H92 is the residue to notice first on this face of the target. It lies on a strand, its aromatic ring can stack against a flat or greasy partner, and its polar ring atoms can also hydrogen bond. Nearby are Y87, another ring; K91, a positive charge; and, on neighboring strands, R19 and R21, two more positive charges. Further along, the strand residues E38 to G41 offer exposed backbone, and N42 leads into a loop. E119, E120 and I122 form an acidic edge with one greasy patch. The target is a NUDIX hydrolase from Cytophagales, a member of a family that typically cleaves nucleoside diphosphates linked to other groups.

Target sequence: MLKNMEESASKRLYENKVRVRVCGILVENETILLLKHEGIGNHGFIWSPPGGGLEFNEDVPSTLIREFKEETNLDVEIDKFLFVNEYQSKKHHAIELFFRVIRTGGTEELGNDPEVPDEEQILTELKWISFEELKSIPKDNLHNIFHELDHPRMIVESTGFYKFESISKN

The binder is a nanobody, a single antibody domain that reaches its target mainly through three loops, CDR1, CDR2 and CDR3. Its residues are numbered sequentially along the chain shown, not by an antibody scheme.

Starting binder sequence: EVQLVESGGGLVQPGGSLRLSCAASDYDVSDFDNGWYRQAPGKGREFVAAISESGSTYYADSVKGRFTISRDNSKNTVYLQMNSLRAEDTAVYYCAAIDIGLLRPQYWGQGTQVTVSS

The predicted pose of the binder on its target:
Amino acid sequence: MLKNMEESASKRLYENKVRVRVCGILVENETILLLKHEGIGNHGFIWSPPGGGLEFNEDVPSTLIREFKEETNLDVEIDKFLFVNEYQSKKHHAIELFFRVIRTGGTEELGNDPEVPDEEQILTELKWISFEELKSIPKDNLHNIFHELDHPRMIVESTGFYKFESISKN
Amino acid sequence: EVQLVESGGGLVQPGGSLRLSCAASDYDVSDFDNGWYRQAPGKGREFVAAISESGSTYYADSVKGRFTISRDNSKNTVYLQMNSLRAEDTAVYYCAAIDIGLLRPQYWGQGTQVTVSS
């Protein structure tokens, strides 16, 4: 009884943690590389830059390069840090670090290899989306980092700290 | 330990119905986006239906009008009602709890087989 209660309490404490996500902005020929995540958000899917969760035993640059390879089959290098986005809701709290990246090799391919982690298998589309096309995509289907921009190409010139909060959105 | 356990799969004739259940333990289904995905042999996992934290529902075009996702918070369970089943609906069906902050599924069930065969 007591052991199970202690384990349950400890599990809740660990589940209510601030998580770090590392993301890469790859822009080529006035297009940005985005991935479609189906089953997420109030509007069924979200287009978001490639990226993933930072694990305890891996540093930020290595995480970004690995996640990019796993999700897109591209080899990249980090060009520079851009900005931070904070996502906060009742049960989820993430700090997202955004870097500009440059392709160093590979040909893009949506990660659907059987050996790719299960969580990445919900990615349904990989697309180079032009900045003009981005304007026509509903904001509710885009990562919030695009919501406040006067023009989508400004994403590679963004700096600072941004926050998205979904608490009390009835 | 967080667990998602699917049930309700089985063999059914074309045009038949099944109700899948996804029972959650050690987390509240209302605190996540919840989804159903399916995987046929030799293919990638495919989105089927989702219900958001706010209760909004969304469906893949291939199932719209035939499938209904719902959530019963008092039973901590997500359901998928499948009507007018077709051969192409044959797959292992997985439920998932989605961590919106990381844009990733955080928890997956082990899957339940649905087979639509005459």

Every structure and outcome here was computed by a structure prediction model; none has been tested by experiment. Each variant was compared with the running best, the most favorable design up to that point, which at first was the starting binder.

The first variant changed P to R at position 105, late in CDR3. It was predicted to be harmful, so the running best stayed as it was. P105 had rested against target E119 and I122. The model gave no settled placement for R105, so its new contacts cannot be read. An arginine might have been expected to suit E119, but it is also much larger than proline and poorly matched to greasy I122, which may have counted against it.

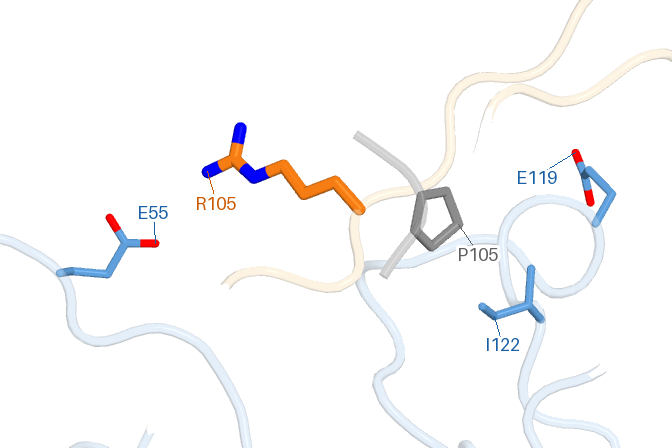
P105R in close-up, with the old side chain in gray, the new one in orange, and target residues E55, E119 and I122 in blue. These views use one predicted model apiece and draw its polar contacts as dashes; the text follows the consensus of the predictions, so the two can differ.

The next variant carried four changes: D to Y at position 28 in CDR1, S to N at position 54 in CDR2, and G to L at position 101 and R to L at position 104, both in CDR3. Together they were predicted to be harmful, and none was kept. In the running best, S54 hydrogen bonded to target N42, R104 formed a salt bridge with target E119, and D28 and G101 made only light contact. Leucine cannot form a salt bridge, so losing R104's charge may have contributed, but the four changes cannot be separated and the variant had no reliable pose.

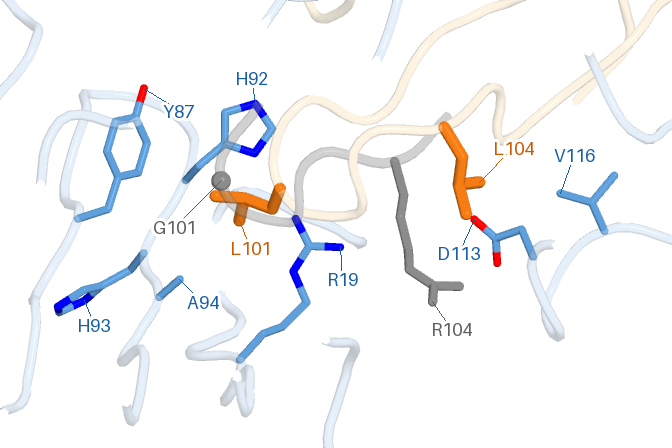
G101L and R104L beside target residues R19, Y87, H92, H93, A94, D113 and V116.

D to T at position 99, in the middle of CDR3, was predicted to be harmful, and D99 was retained. D99 had formed a salt bridge with target R19. Threonine is polar but uncharged, so it could not replace that attraction, which is the likeliest reason for the result. Where T99 would sit was left uncertain.

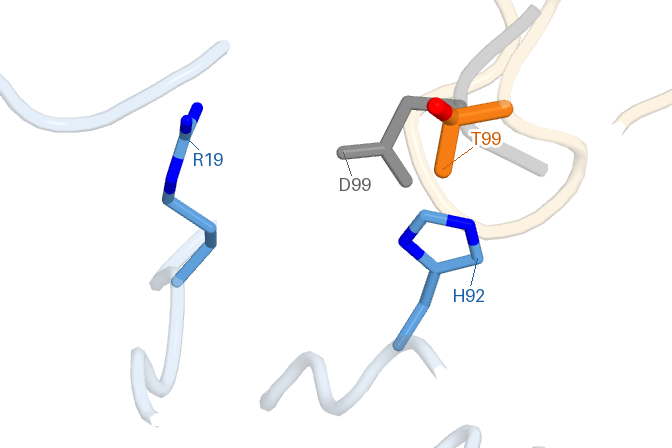
D99T beside target residues R19 and H92.

In CDR1, D to L at position 33 was also predicted to be harmful and was not carried forward. The side chain of D33 had hydrogen bonded to the backbone of target G41. Leucine has no polar group with which to make that bond, so the exposed strand probably lost a partner. Again, the model did not settle on a clear arrangement for the new side chain.

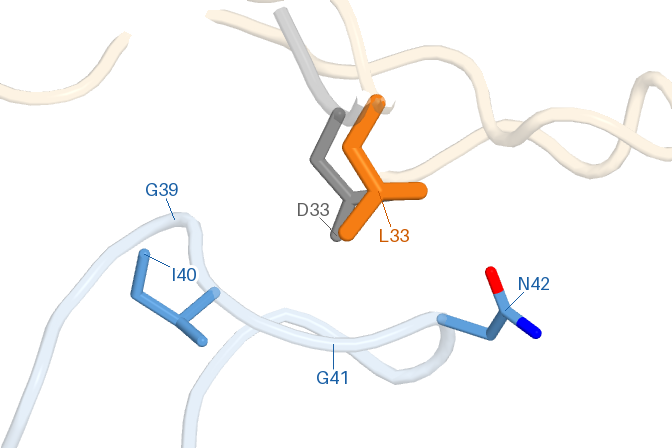
D33L beside target residues G39, I40, G41 and N42.

S to D at position 54, in CDR2, was predicted to be helpful and became part of the running best. Both side chains hydrogen bonded to target N42, so the change preserved this polar pairing. The binder also shifted its pose: Q39 and R45 in the framework gained hydrogen bonds at E119 and Q121, while D26 lost its salt bridge with K11 and D31 its backbone hydrogen bond to H92. With gains and losses spread so widely, the contact at position 54 does not by itself explain the improvement.

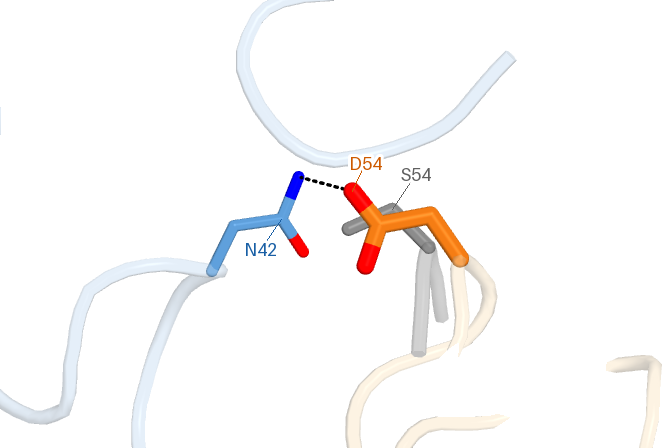
S54D beside target residue N42.

G to A at position 101, in CDR3, was predicted to be helpful and was kept. G101 had only grazed R21, H92 and A94. A101 lay against target Y87 and H92, probably because its small methyl group gave the two rings something greasy to rest on. Elsewhere, Y58 regained contact with N42, while Q39 lost its hydrogen bond to the backbone of E119.

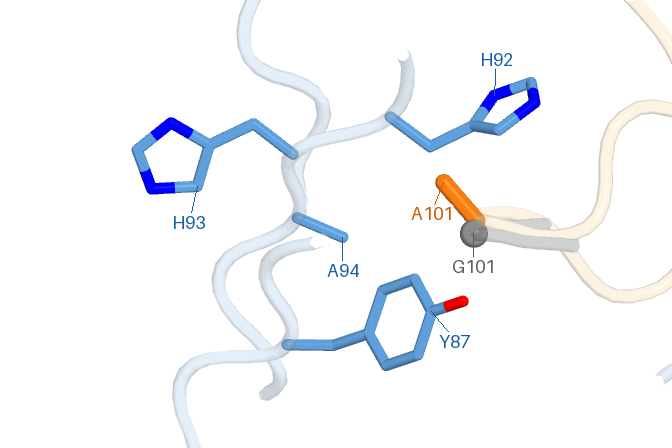
G101A beside target residues Y87, H92, H93 and A94.

The variant with R to K at position 104, still in CDR3, was predicted to be helpful, and K104 was carried forward. Both residues are positively charged. By this stage, R104 no longer held a steady contact with the target, and K104 made only a faint one with I40. F32 also lost its contact with L13. These contacts do not explain the gain.

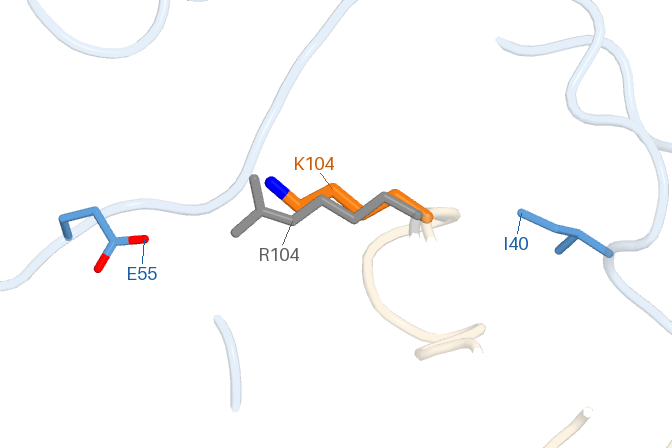
R104K beside target residues I40 and E55.

Two CDR3 changes came next, I to P at position 100 and L to M at position 102. The pair was predicted to be helpful, and both were kept. I100 had touched target I40 and H92, whereas P100 lay against Y87 and H92. M102 did what L102 had done, resting on R19 and R21 while its backbone hydrogen bonded to R21. In CDR1, Y27 and D28 gained contacts with Y14, although D31 came close to E15, which has the same charge. Proline's compact, greasy ring may suit the two aromatic residues, but the pair was never split, so neither change can be credited alone.

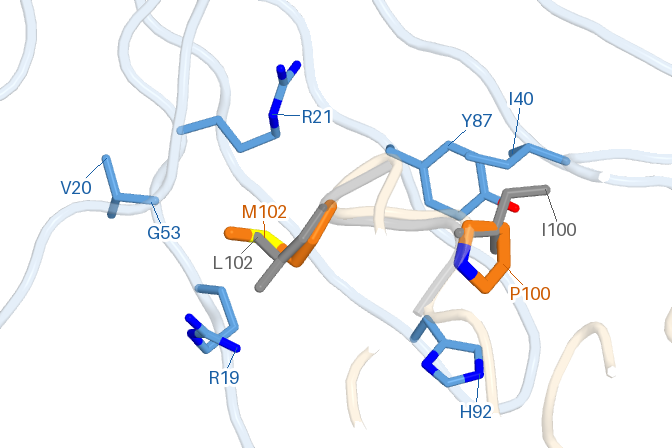
L102M and I100P beside target residues R19, V20, R21, I40, G53, Y87 and H92.

Y to N at position 58, at the end of CDR2, was predicted to be harmful, and Y58 stayed. Y58 had hydrogen bonded to target E38 and covered E38, G44 and F45. N58 kept only G44, where it hydrogen bonded to the backbone. The smaller side chain probably gave up too much contact area in this setting. Contacts made by D54, A101 and L103 were lost as well.

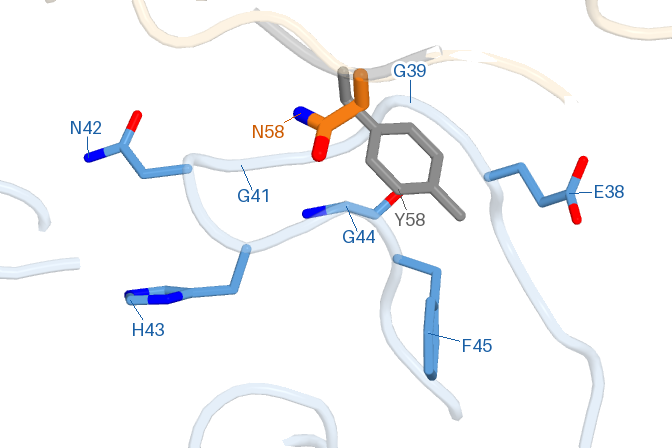
Y58N beside target residues E38, G39, G41, N42, H43, G44 and F45.

A to H at position 50, where CDR2 begins, was predicted to be strongly harmful, and the running best kept A50. A50 sat against target G39. H50 did so too, and even added hydrogen bonds to the backbone of G39 and G41. In exchange, D33 lost its own hydrogen bond to G41, D54 its contact with N42, and Y58 its contact with F45. A plausible reading is that the much larger histidine crowded its neighbors.

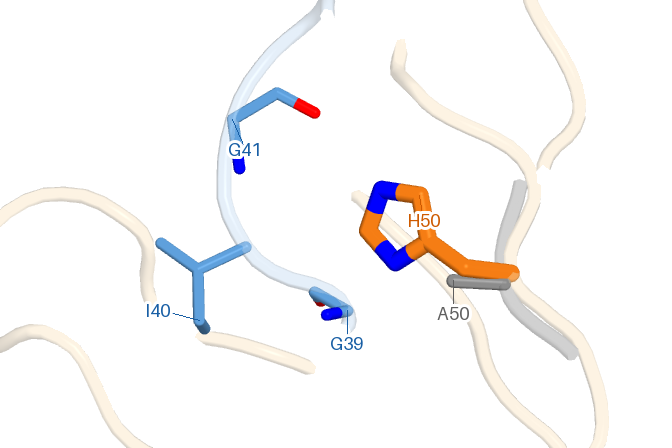
A50H beside target residues G39, I40 and G41.

D to I at position 31, in CDR1, was predicted to be harmful and was discarded. D31 had formed a salt bridge with target K91 and a hydrogen bond to Y14, despite lying near E15. I31 kept the backbone hydrogen bond to H92, which does not depend on the side chain, but rested against E15 instead. Isoleucine has no charge to offer K91, and that is the simplest explanation.

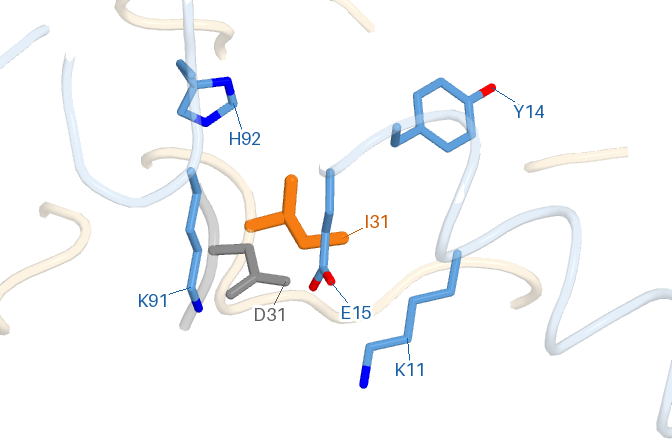
D31I beside target residues K11, Y14, E15, K91 and H92.

F to Y at position 32, also in CDR1, was predicted to be harmless but no improvement, so F32 remained. F32 had touched Y14 and H92; Y32 kept H92 and lost Y14. The two side chains share an aromatic ring, which may be why so little changed.

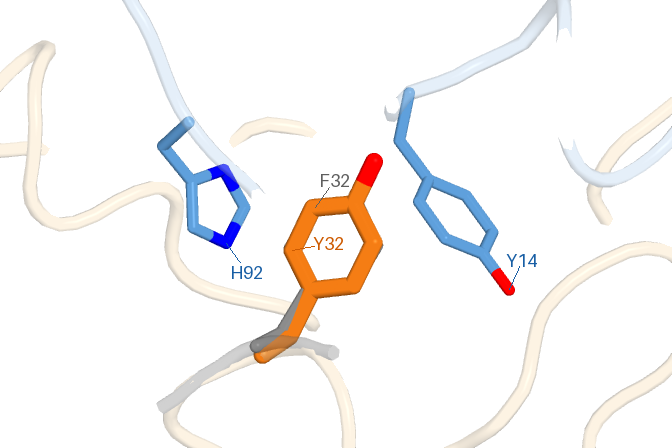
F32Y beside target residues Y14 and H92.

Position 105 was then changed from P to A, and this variant was predicted to be helpful, so A105 was carried forward. P105 had rested on target I122, while A105 only brushed E119 and I122. The pose shifted too: Y37 gained a hydrogen bond to the backbone of E38, but D28, R45 and L103 each lost a hydrogen bond involving backbone. On balance, the contacts do not account for the gain.

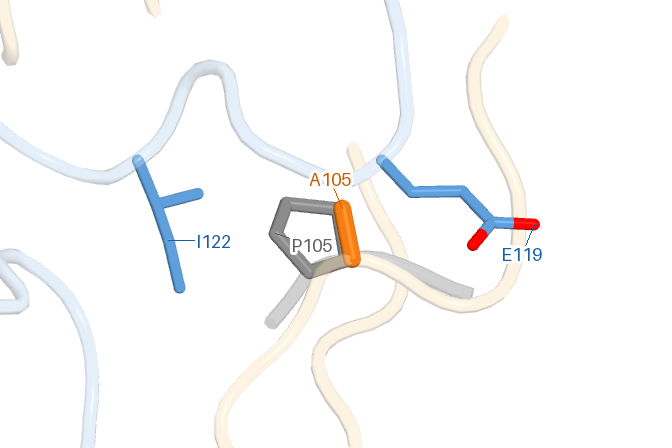
P105A beside target residues E119 and I122.

Another variant combined four changes: S to I at position 56, T to P at position 57 and Y to N at position 58, all in CDR2, with Q to E at position 106 in CDR3. The set was predicted to be helpful, and all four were kept. I56 touched N42, as S56 had, and position 57 had no steady contact before or after. N58 gave up F45 but hydrogen bonded to the backbone of N42 and stayed against G44. Q106 had only skimmed R19, whereas E106 formed a salt bridge with it. That new pairing of opposite charges is an attractive explanation, but the four changes were not tested apart. Y58N, harmful alone in an earlier background, was at least tolerated in this company.

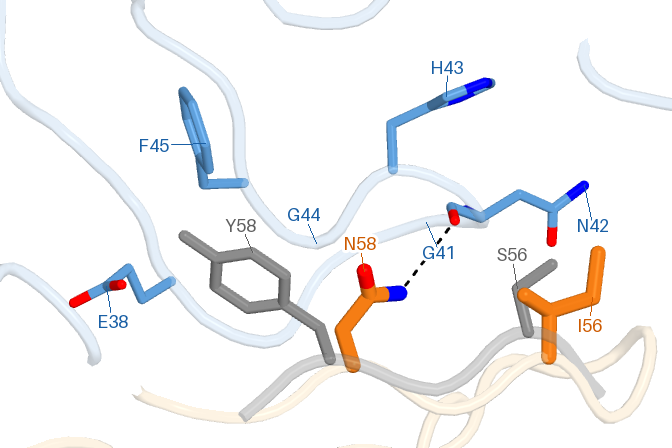
Y58N and S56I beside target residues E38, G41, N42, H43, G44 and F45.

A to I at position 105 was predicted to be harmful, and A105 was retained. A105 had shared a backbone-to-backbone hydrogen bond with target E120. I105 lost it and rested on I122 instead, while D99 lost its contacts with H92. The bulkier side chain may have pushed the loop out of its preferred position, at a cost greater than its greasy contact repaid.

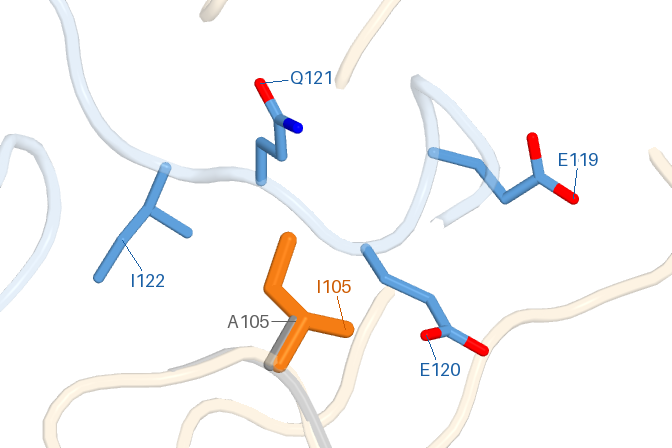
A105I beside target residues E119, E120, Q121 and I122.

The overall best was therefore the design carrying S54D, S56I, T57P, Y58N, I100P, G101A, L102M, R104K, P105A and Q106E, predicted to be far better than the starting binder.

Final binder sequence: EVQLVESGGGLVQPGGSLRLSCAASDYDVSDFDNGWYRQAPGKGREFVAAISEDGIPNYADSVKGRFTISRDNSKNTVYLQMNSLRAEDTAVYYCAAIDPAMLKAEYWGQGTQVTVSS

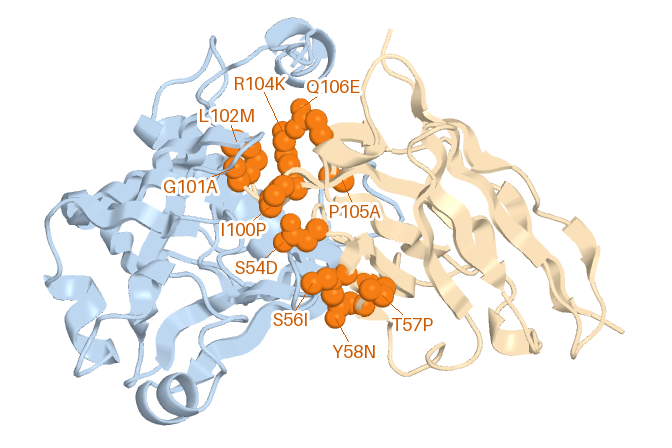
The whole final complex, with the target in pale blue, the binder in pale orange, and the side chains that differ from the start as orange spheres.

What this target wants, as far as the predictions go, is a binder that matches its charges and stays slim where the fit is close. They favor acidic side chains at three positions: 99, facing R19; 31, facing K91; and 33, reaching the backbone of G41. Replacing any of these with an uncharged residue was predicted to be harmful. An acid at 106 may add a second partner for R19, though it was tested only in a group. At 54, aspartate is favored for N42.

Around Y87 and H92, the predictions favor an aromatic residue at 32, where F and Y were nearly equal, and a small alanine at 101. Proline at 100 and methionine at 102 came as a pair, so their separate worth is unknown. Small side chains are also favored at 50, against G39, and at 105, beside E120 and I122: histidine at the first, and arginine or isoleucine at the second, were predicted to be harmful. Lysine is favored at 104, for reasons the contacts leave unclear. Position 58 depends on its surroundings, so it is best judged together with its neighbors. The things to avoid are bulk at 50 and 105 and the loss of negative charge opposite R19 and K91.